Editing a minibinder against a Cellulomonas anti-sigma factor antagonist

The target was an anti-sigma factor antagonist from Cellulomonas, with the sequence: MPDVGGVGHTHPMDGRRGSQGRLDVHAEGPVLRVVLVGAVDLVVRERDAPALWRALEAPAVRDVEVDASGVTFLDSMGLSVLVRLARDAAERGVALRMAAVSPRVADLLEQTGVGDWMATLADAR

The starting binder was: MSKKFEERLKILADAILNADDPEELYKELAKFFYEKAYPSWSEEEKKLFEEAVKKAEDILEKIKERRR

A model of the two together, with the target as the first chain:
């Protein structure tokens, strides 16, 4: 008597988190607040980051505060946003601070050494 | 250990090569790693880093040729 184990099905509900990340930019006087949420990847970079680059050009900006506490996934494309932001801010004499990071972001910044590099740029400001 | 290190290098290289000005970013980060991190790495880690640097430089040279 063959006994066949059940075949599981994935449900579409879980797929809603895979590519629904975002990057929001809020100008608060001299502070540019950047909020990253969810899966920060190529889609987020292409869709959302252009507003960030434009906002950083404003001469009134003196500080950038990044809140990445809501980030659940960050790949090399998402990392490229943070790397460019750090370099562009340093070139403009704008202070950059990672105000909050999720465990996933903290781990990637440490693993890649980008966190240490960003700290050296902040010291040079 | 060496597998995690190699994946870390791949993630970083991809991020650099997809930047707006990858040559200048590469120069800054390579300088940082050679000065601050490389001396403390194992011989295997140093070898993996040198291989990643060579690959990145080959790609950057191709990018430079296209711009001309």
């Amino acid at each position: 008597m063959p006994d066949v184990g059940g075949v599981g099905h994935t449900h579409p509900m879980d797929g809603r988190r895979g590519s629904q990340g975002r990057l929001d930019v809020h100008a608060e006087g001299p502070v540019l607040r950047v909020v990253l949420v969810g899966a920060v990847d190529l889609v987020v970079r292409e869709r959302d980051a252009p507003a960030l680059w434009r906002a950083l050009e404003a001469p009134a900006v003196r500080d950038v505060e990044v809140d990445a506490s809501g980030v659940t996934f960050l790949d090399s494309m998402g990392l490229s946003v943070l790397v460019r932001l750090a370099r562009d801010a340093a070139e403009r004499g704008v202070a950059l601070r990672m105000a909050a990071v999720s465990p996933r972001v903290a781990d990637l910044l440490e693993q890649t050494g980008v966190g240490d590099w960003m700290a050296t740029l902040a010291d040079a400001r | 250990m060496s597998k995690k290190f190699e994946e870390r290098l791949k993630i970083l290289a991809d991020a650099i090569l997809n930047a707006d000005d990858p040559e200048e970013l590469y120069k800054e980060l390579a300088k940082f790693f050679y000065e601050k991190a490389y001396p403390s790495w194992s011989e295997e880690e140093k070898k993996l880093f040198e291989e990643a640097v060579k690959k990145a430089e080959d790609i950057l040279e191709k990018i430079k040729e296209r711009r001309r």

Structures and outcomes alike were computed rather than measured, with each edit judged by comparing predicted interfaces.

Step 1 made R8L in the binder's first helix, and the design ranked far worse than the start. R8 had hydrogen-bonded to the backbone of target E110 and Q111 and rested against Q111 and T112. A leucine side chain cannot form such bonds, which may be why no reliable binding pose emerged.

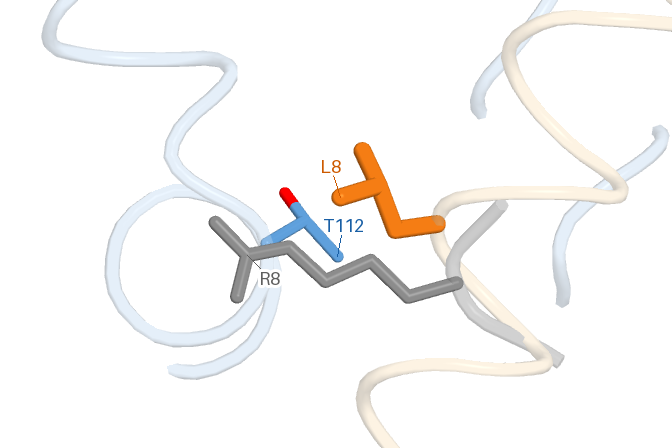
R8L near target T112, with the old binder overlaid on the new pose, the old side chain gray, the new one orange and the target blue. These views use one predicted model apiece and draw its polar contacts as dashes; the discussion ignores those that don't recur across predictions.

Step 2 paired L12I in the first helix with L29H in the second, and predicted binding was greatly reduced. L12 had grazed target T112 and V114, while L29 lay against target W117. The new complex could not be placed with confidence. A polar histidine may suit that hydrophobic patch poorly, but neither edit was tested alone.

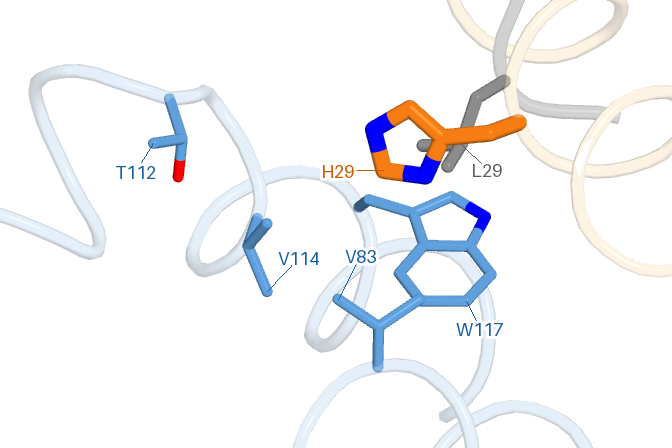
L29H among target V83, T112, V114 and W117.

Step 3, R8N, outperformed the start in silico and became the incumbent, the design on which further edits were made. Asparagine gave up arginine's hydrogen bonds to the target backbone but stayed against target Q111 and T112. Those bonds were apparently dispensable, so leucine's problem was more likely its nonpolar character or branched shape.

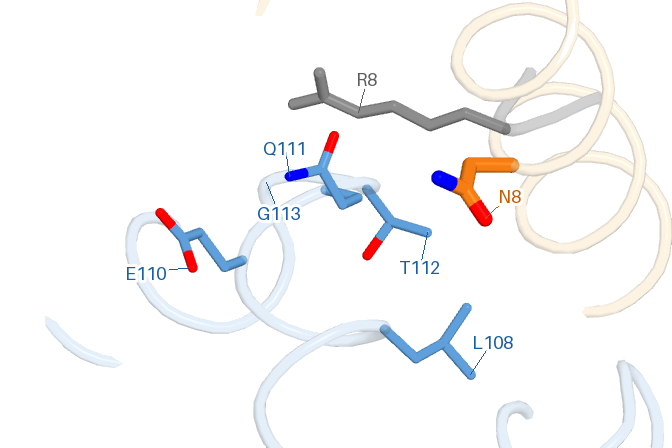
R8N beside target L108, E110, Q111 and T112.

Step 4 combined I11P, D14E and A15Y in the first helix, and predicted affinity decreased sharply. All three original residues had touched target S76, with I11 also reaching target L108 and A15 meeting target L79 and S80. No dependable pose remained. Proline disrupts helices and tyrosine needs much more room than alanine, so either could have been responsible.

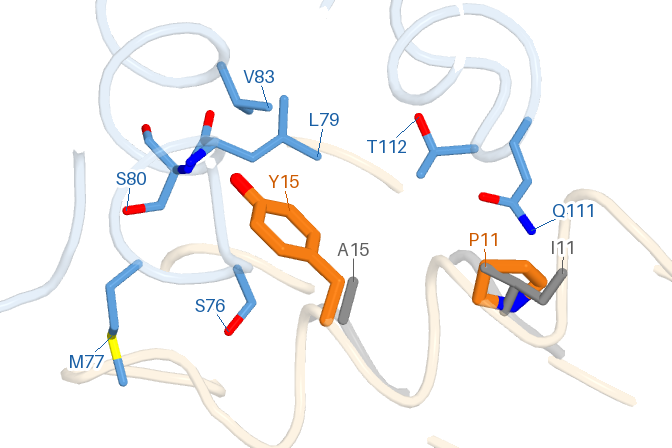
A15Y and I11P near target S76, M77, L79 and S80, with the old binder overlaid on the new pose.

Step 5 introduced F32H and F33I in the second helix and E51K in the third. The design ranked far better and replaced the incumbent. H32 kept phenylalanine's contacts with target D116, W117 and T120, and added hydrogen bonds to D116 and the W117 backbone. F33 had rested on target T112 and G113, whereas I33 only brushed T112, and position 51 had no lasting contact in either form. Elsewhere, binder F5 met target Q111 and binder N8 hydrogen-bonded to it. A ring able both to pack and to hydrogen-bond plausibly helped, although F32H was not isolated.

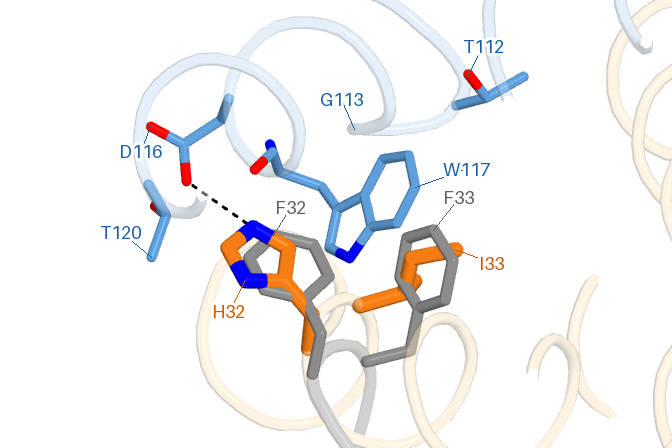
F32H and F33I with target T112, G113, D116, W117 and T120.

In step 6, N18A in the first helix and A37L in the second improved predicted binding, and both were carried forward. A18 lay against target M77, as asparagine had. L37 settled against target G113, which alanine had scarcely reached, while binder H32 lost contact with target T120. Leucine may have filled the space beside the glycine, though the gain belonged to the pair.

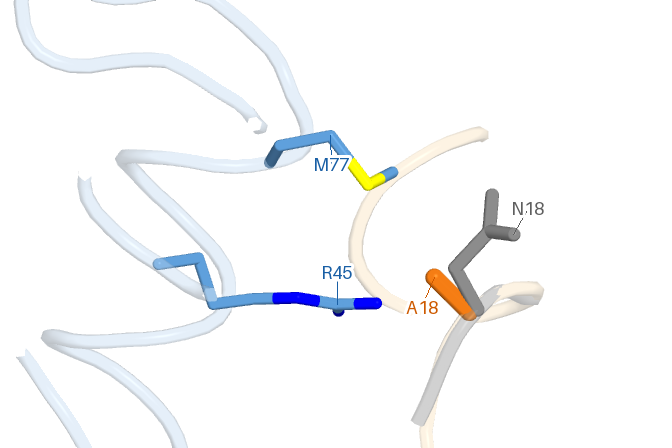
N18A beside target R45 and M77.

Step 7 placed K4A and F5T early in the first helix, and the design underperformed by a wide margin in silico. Alanine removed the salt bridge from K4 to target D107, and threonine exchanged aromatic packing against target Q111 for a hydrogen bond. Either loss could have mattered.

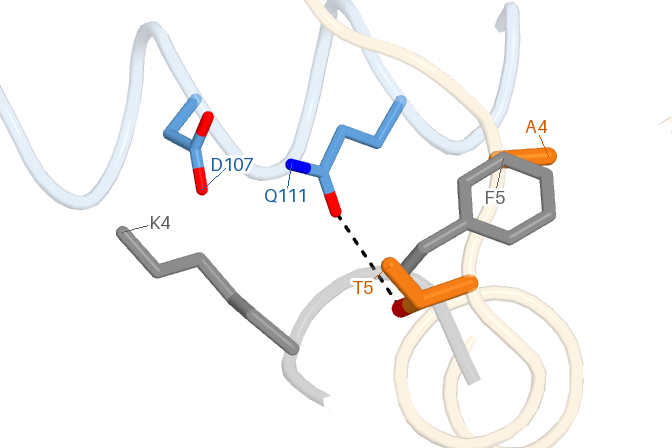
K4A and F5T near target D107 and Q111.

With L29A in step 8, predicted affinity decreased steeply. Leucine had reached from the second helix to target W117, whereas alanine held no stable contact. This single edit suggested that covering the tryptophan with a sizeable hydrophobic side chain was important.

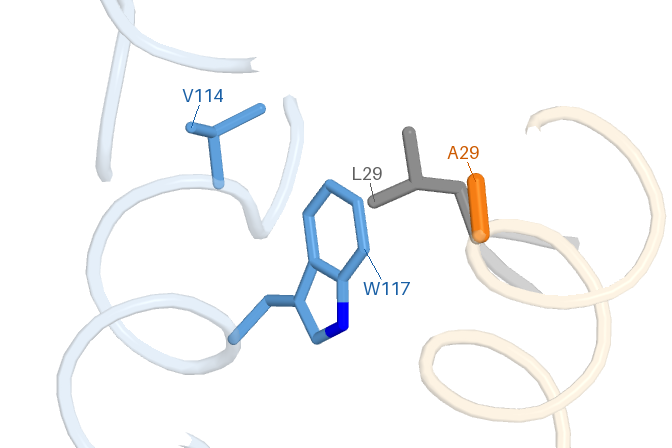
L29A opposite target V114 and W117.

Step 9 restored arginine with N8R and ranked far worse. In the incumbent, N8 by then hydrogen-bonded to target R104, D107 and Q111. Arginine replaced that network with a salt bridge to D107 and packing against Q111, while binder F5 and I11 lost contacts. The longer side chain probably disturbed the seating of the first helix.

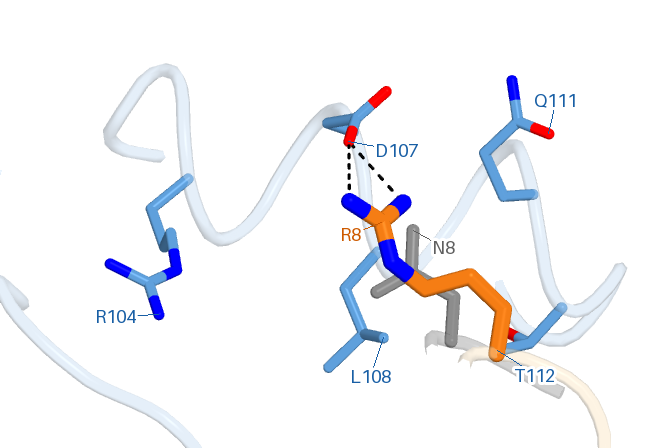
N8R among target R104, D107, L108 and Q111.

Step 10, I59G in the third helix, ranked better and gave a new incumbent. Neither residue had a lasting contact with the target. A salt bridge from binder D20 to target R84, seen in the starting design, reappeared elsewhere, but the contacts did not explain how this distant edit helped.

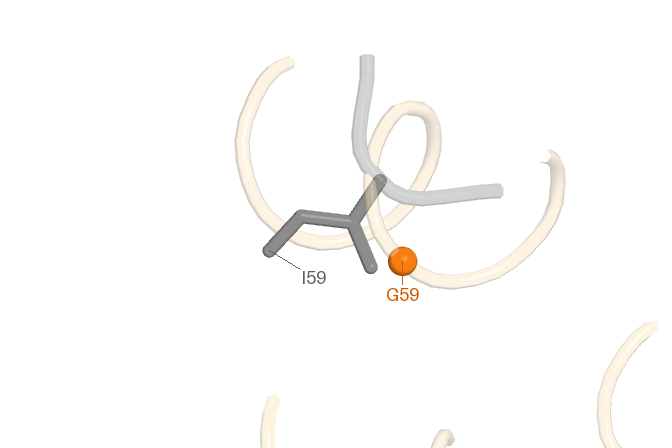
I59G, with no target residue near enough to be drawn.

Step 11 reversed a charge with K4E, leaving predicted binding essentially unchanged. The salt bridge to target D107 disappeared, as did binder N8's hydrogen bond to that residue, and E4 only skimmed target Q111. The bridge thus seemed dispensable, which shifted suspicion for step 7 toward F5T without settling the matter.

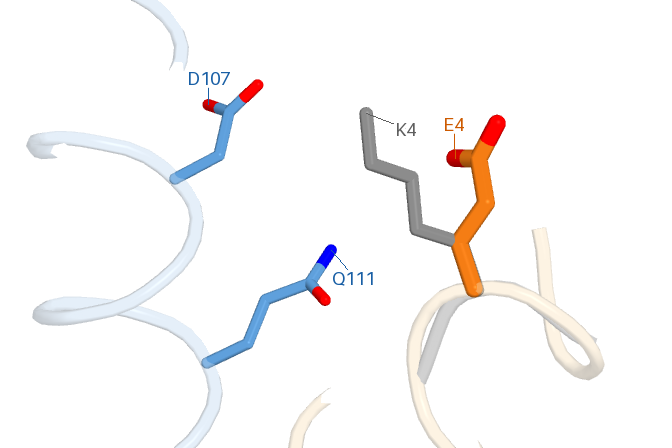
K4E near target D107 and Q111.

Step 12 joined D14N in the first helix to E43P and R66A in the third, and the design ranked about level with the incumbent, which was retained. D14 had lightly touched target S76, and N14 was similarly peripheral to target S76 and M77. Positions 43 and 66 made no persistent contact before or after, which may explain their tolerance.

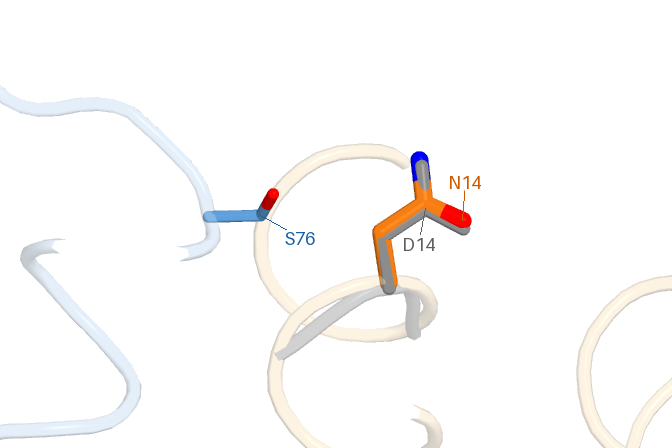
D14N beside target S76.

Step 13 tried D14N with K36H in the second helix. Predicted affinity hardly moved, and neither edit was kept. Position 14 still grazed target S76, while histidine lost lysine's faint contact with target D116. Both positions appeared to contribute little.

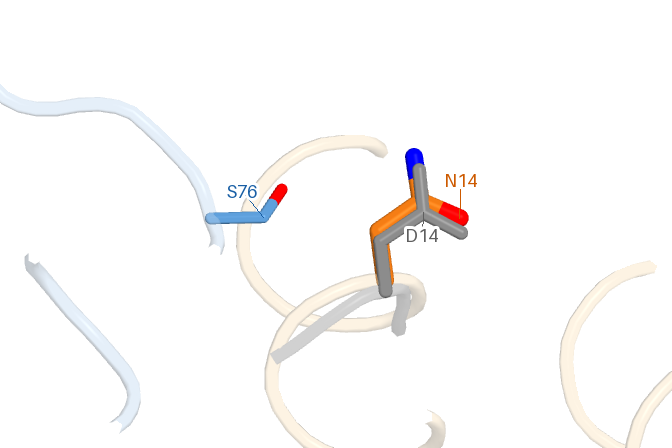
D14N and the neighbouring target S76.

In step 14, I11Y in the first helix and E28V in the second strongly reduced predicted binding. I11 had nestled among target S76, L79 and L108, but tyrosine lay against target D75 instead, suggesting that it did not fit the same space. V28 touched target W117 but lacked glutamate's salt bridge to target R87. The two effects could not be separated.

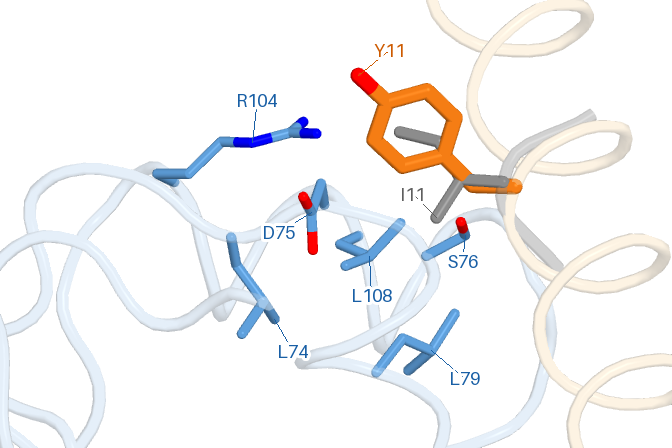
I11Y among target D75, S76, L79 and L108.

Step 15, W41Y in a binder loop, performed about the same in silico, so the incumbent stood. Either ring made only glancing contact with target Q111. Binder L37 lost target G113 while binder E28 and H32 gained some packing, with no evident net effect.

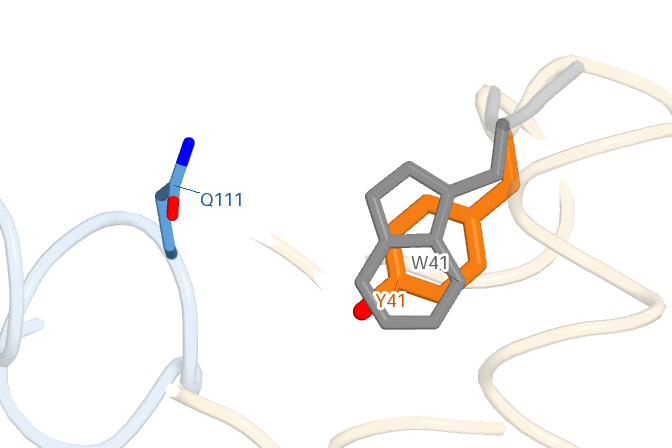
W41Y near target Q111.

Step 16 combined L12Y, E28V and L29F, and ranked far below the incumbent. L12 had contacted target L79, T112 and V114, of which tyrosine kept only T112. V28 again forfeited the salt bridge to target R87. F29 reached target V83 and V114 as well as W117, but this wider contact did not rescue the design. Although E28V appeared in two large setbacks, it was never tested alone.

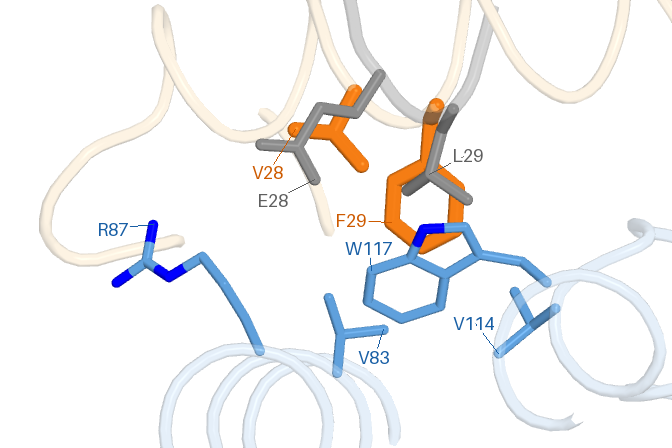
L29F and E28V with target V83, R87, V114 and W117.

The best design overall was the incumbent from step 10, carrying R8N, N18A, F32H, F33I, A37L, E51K and I59G. It ranked far better than the start, and its interface was predicted with confidence.

Its sequence was: MSKKFEENLKILADAILAADDPEELYKELAKHIYEKLYPSWSEEEKKLFEKAVKKAEDGLEKIKERRR

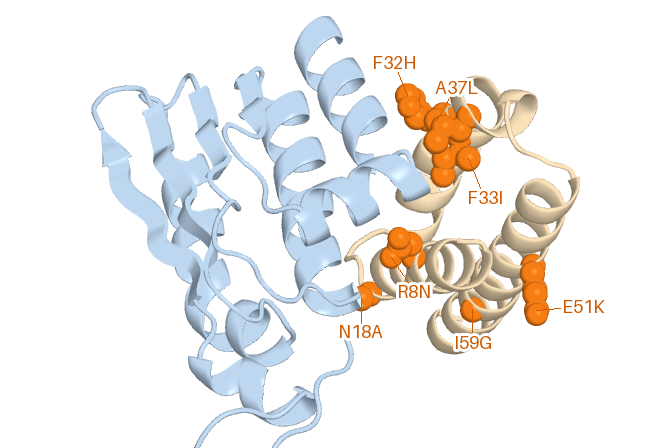
The final complex, with the target pale blue, the binder pale orange and side chains that differ from the start as orange spheres.

The predictions favored a binder whose first two helices covered the target's hydrophobic surface with closely fitted aliphatic side chains. Binder I11, L12 and A15 gathered around target L79, while binder L25 and L29 covered target W117. The clearest single-edit evidence supported leucine over alanine at position 29, and a compact, polar asparagine at position 8, facing target D107 and Q111. Histidine at 32 beside target D116, alanine at 18 against target M77 and leucine at 37 over target G113 were favored as parts of combinations. Phenylalanine at 5 and acidic residues at 20 and 28, opposite target R84 and R87, seemed worth preserving on less direct evidence.

The predictions disfavored leucine or arginine at binder position 8 and truncation at 29. They also disfavored combinations that put proline at 11, tyrosine at 11, 12 or 15, or histidine at 29. Peripheral positions such as 14, 36 and 41 tolerated asparagine, histidine and tyrosine respectively, but those edits brought no predicted gain.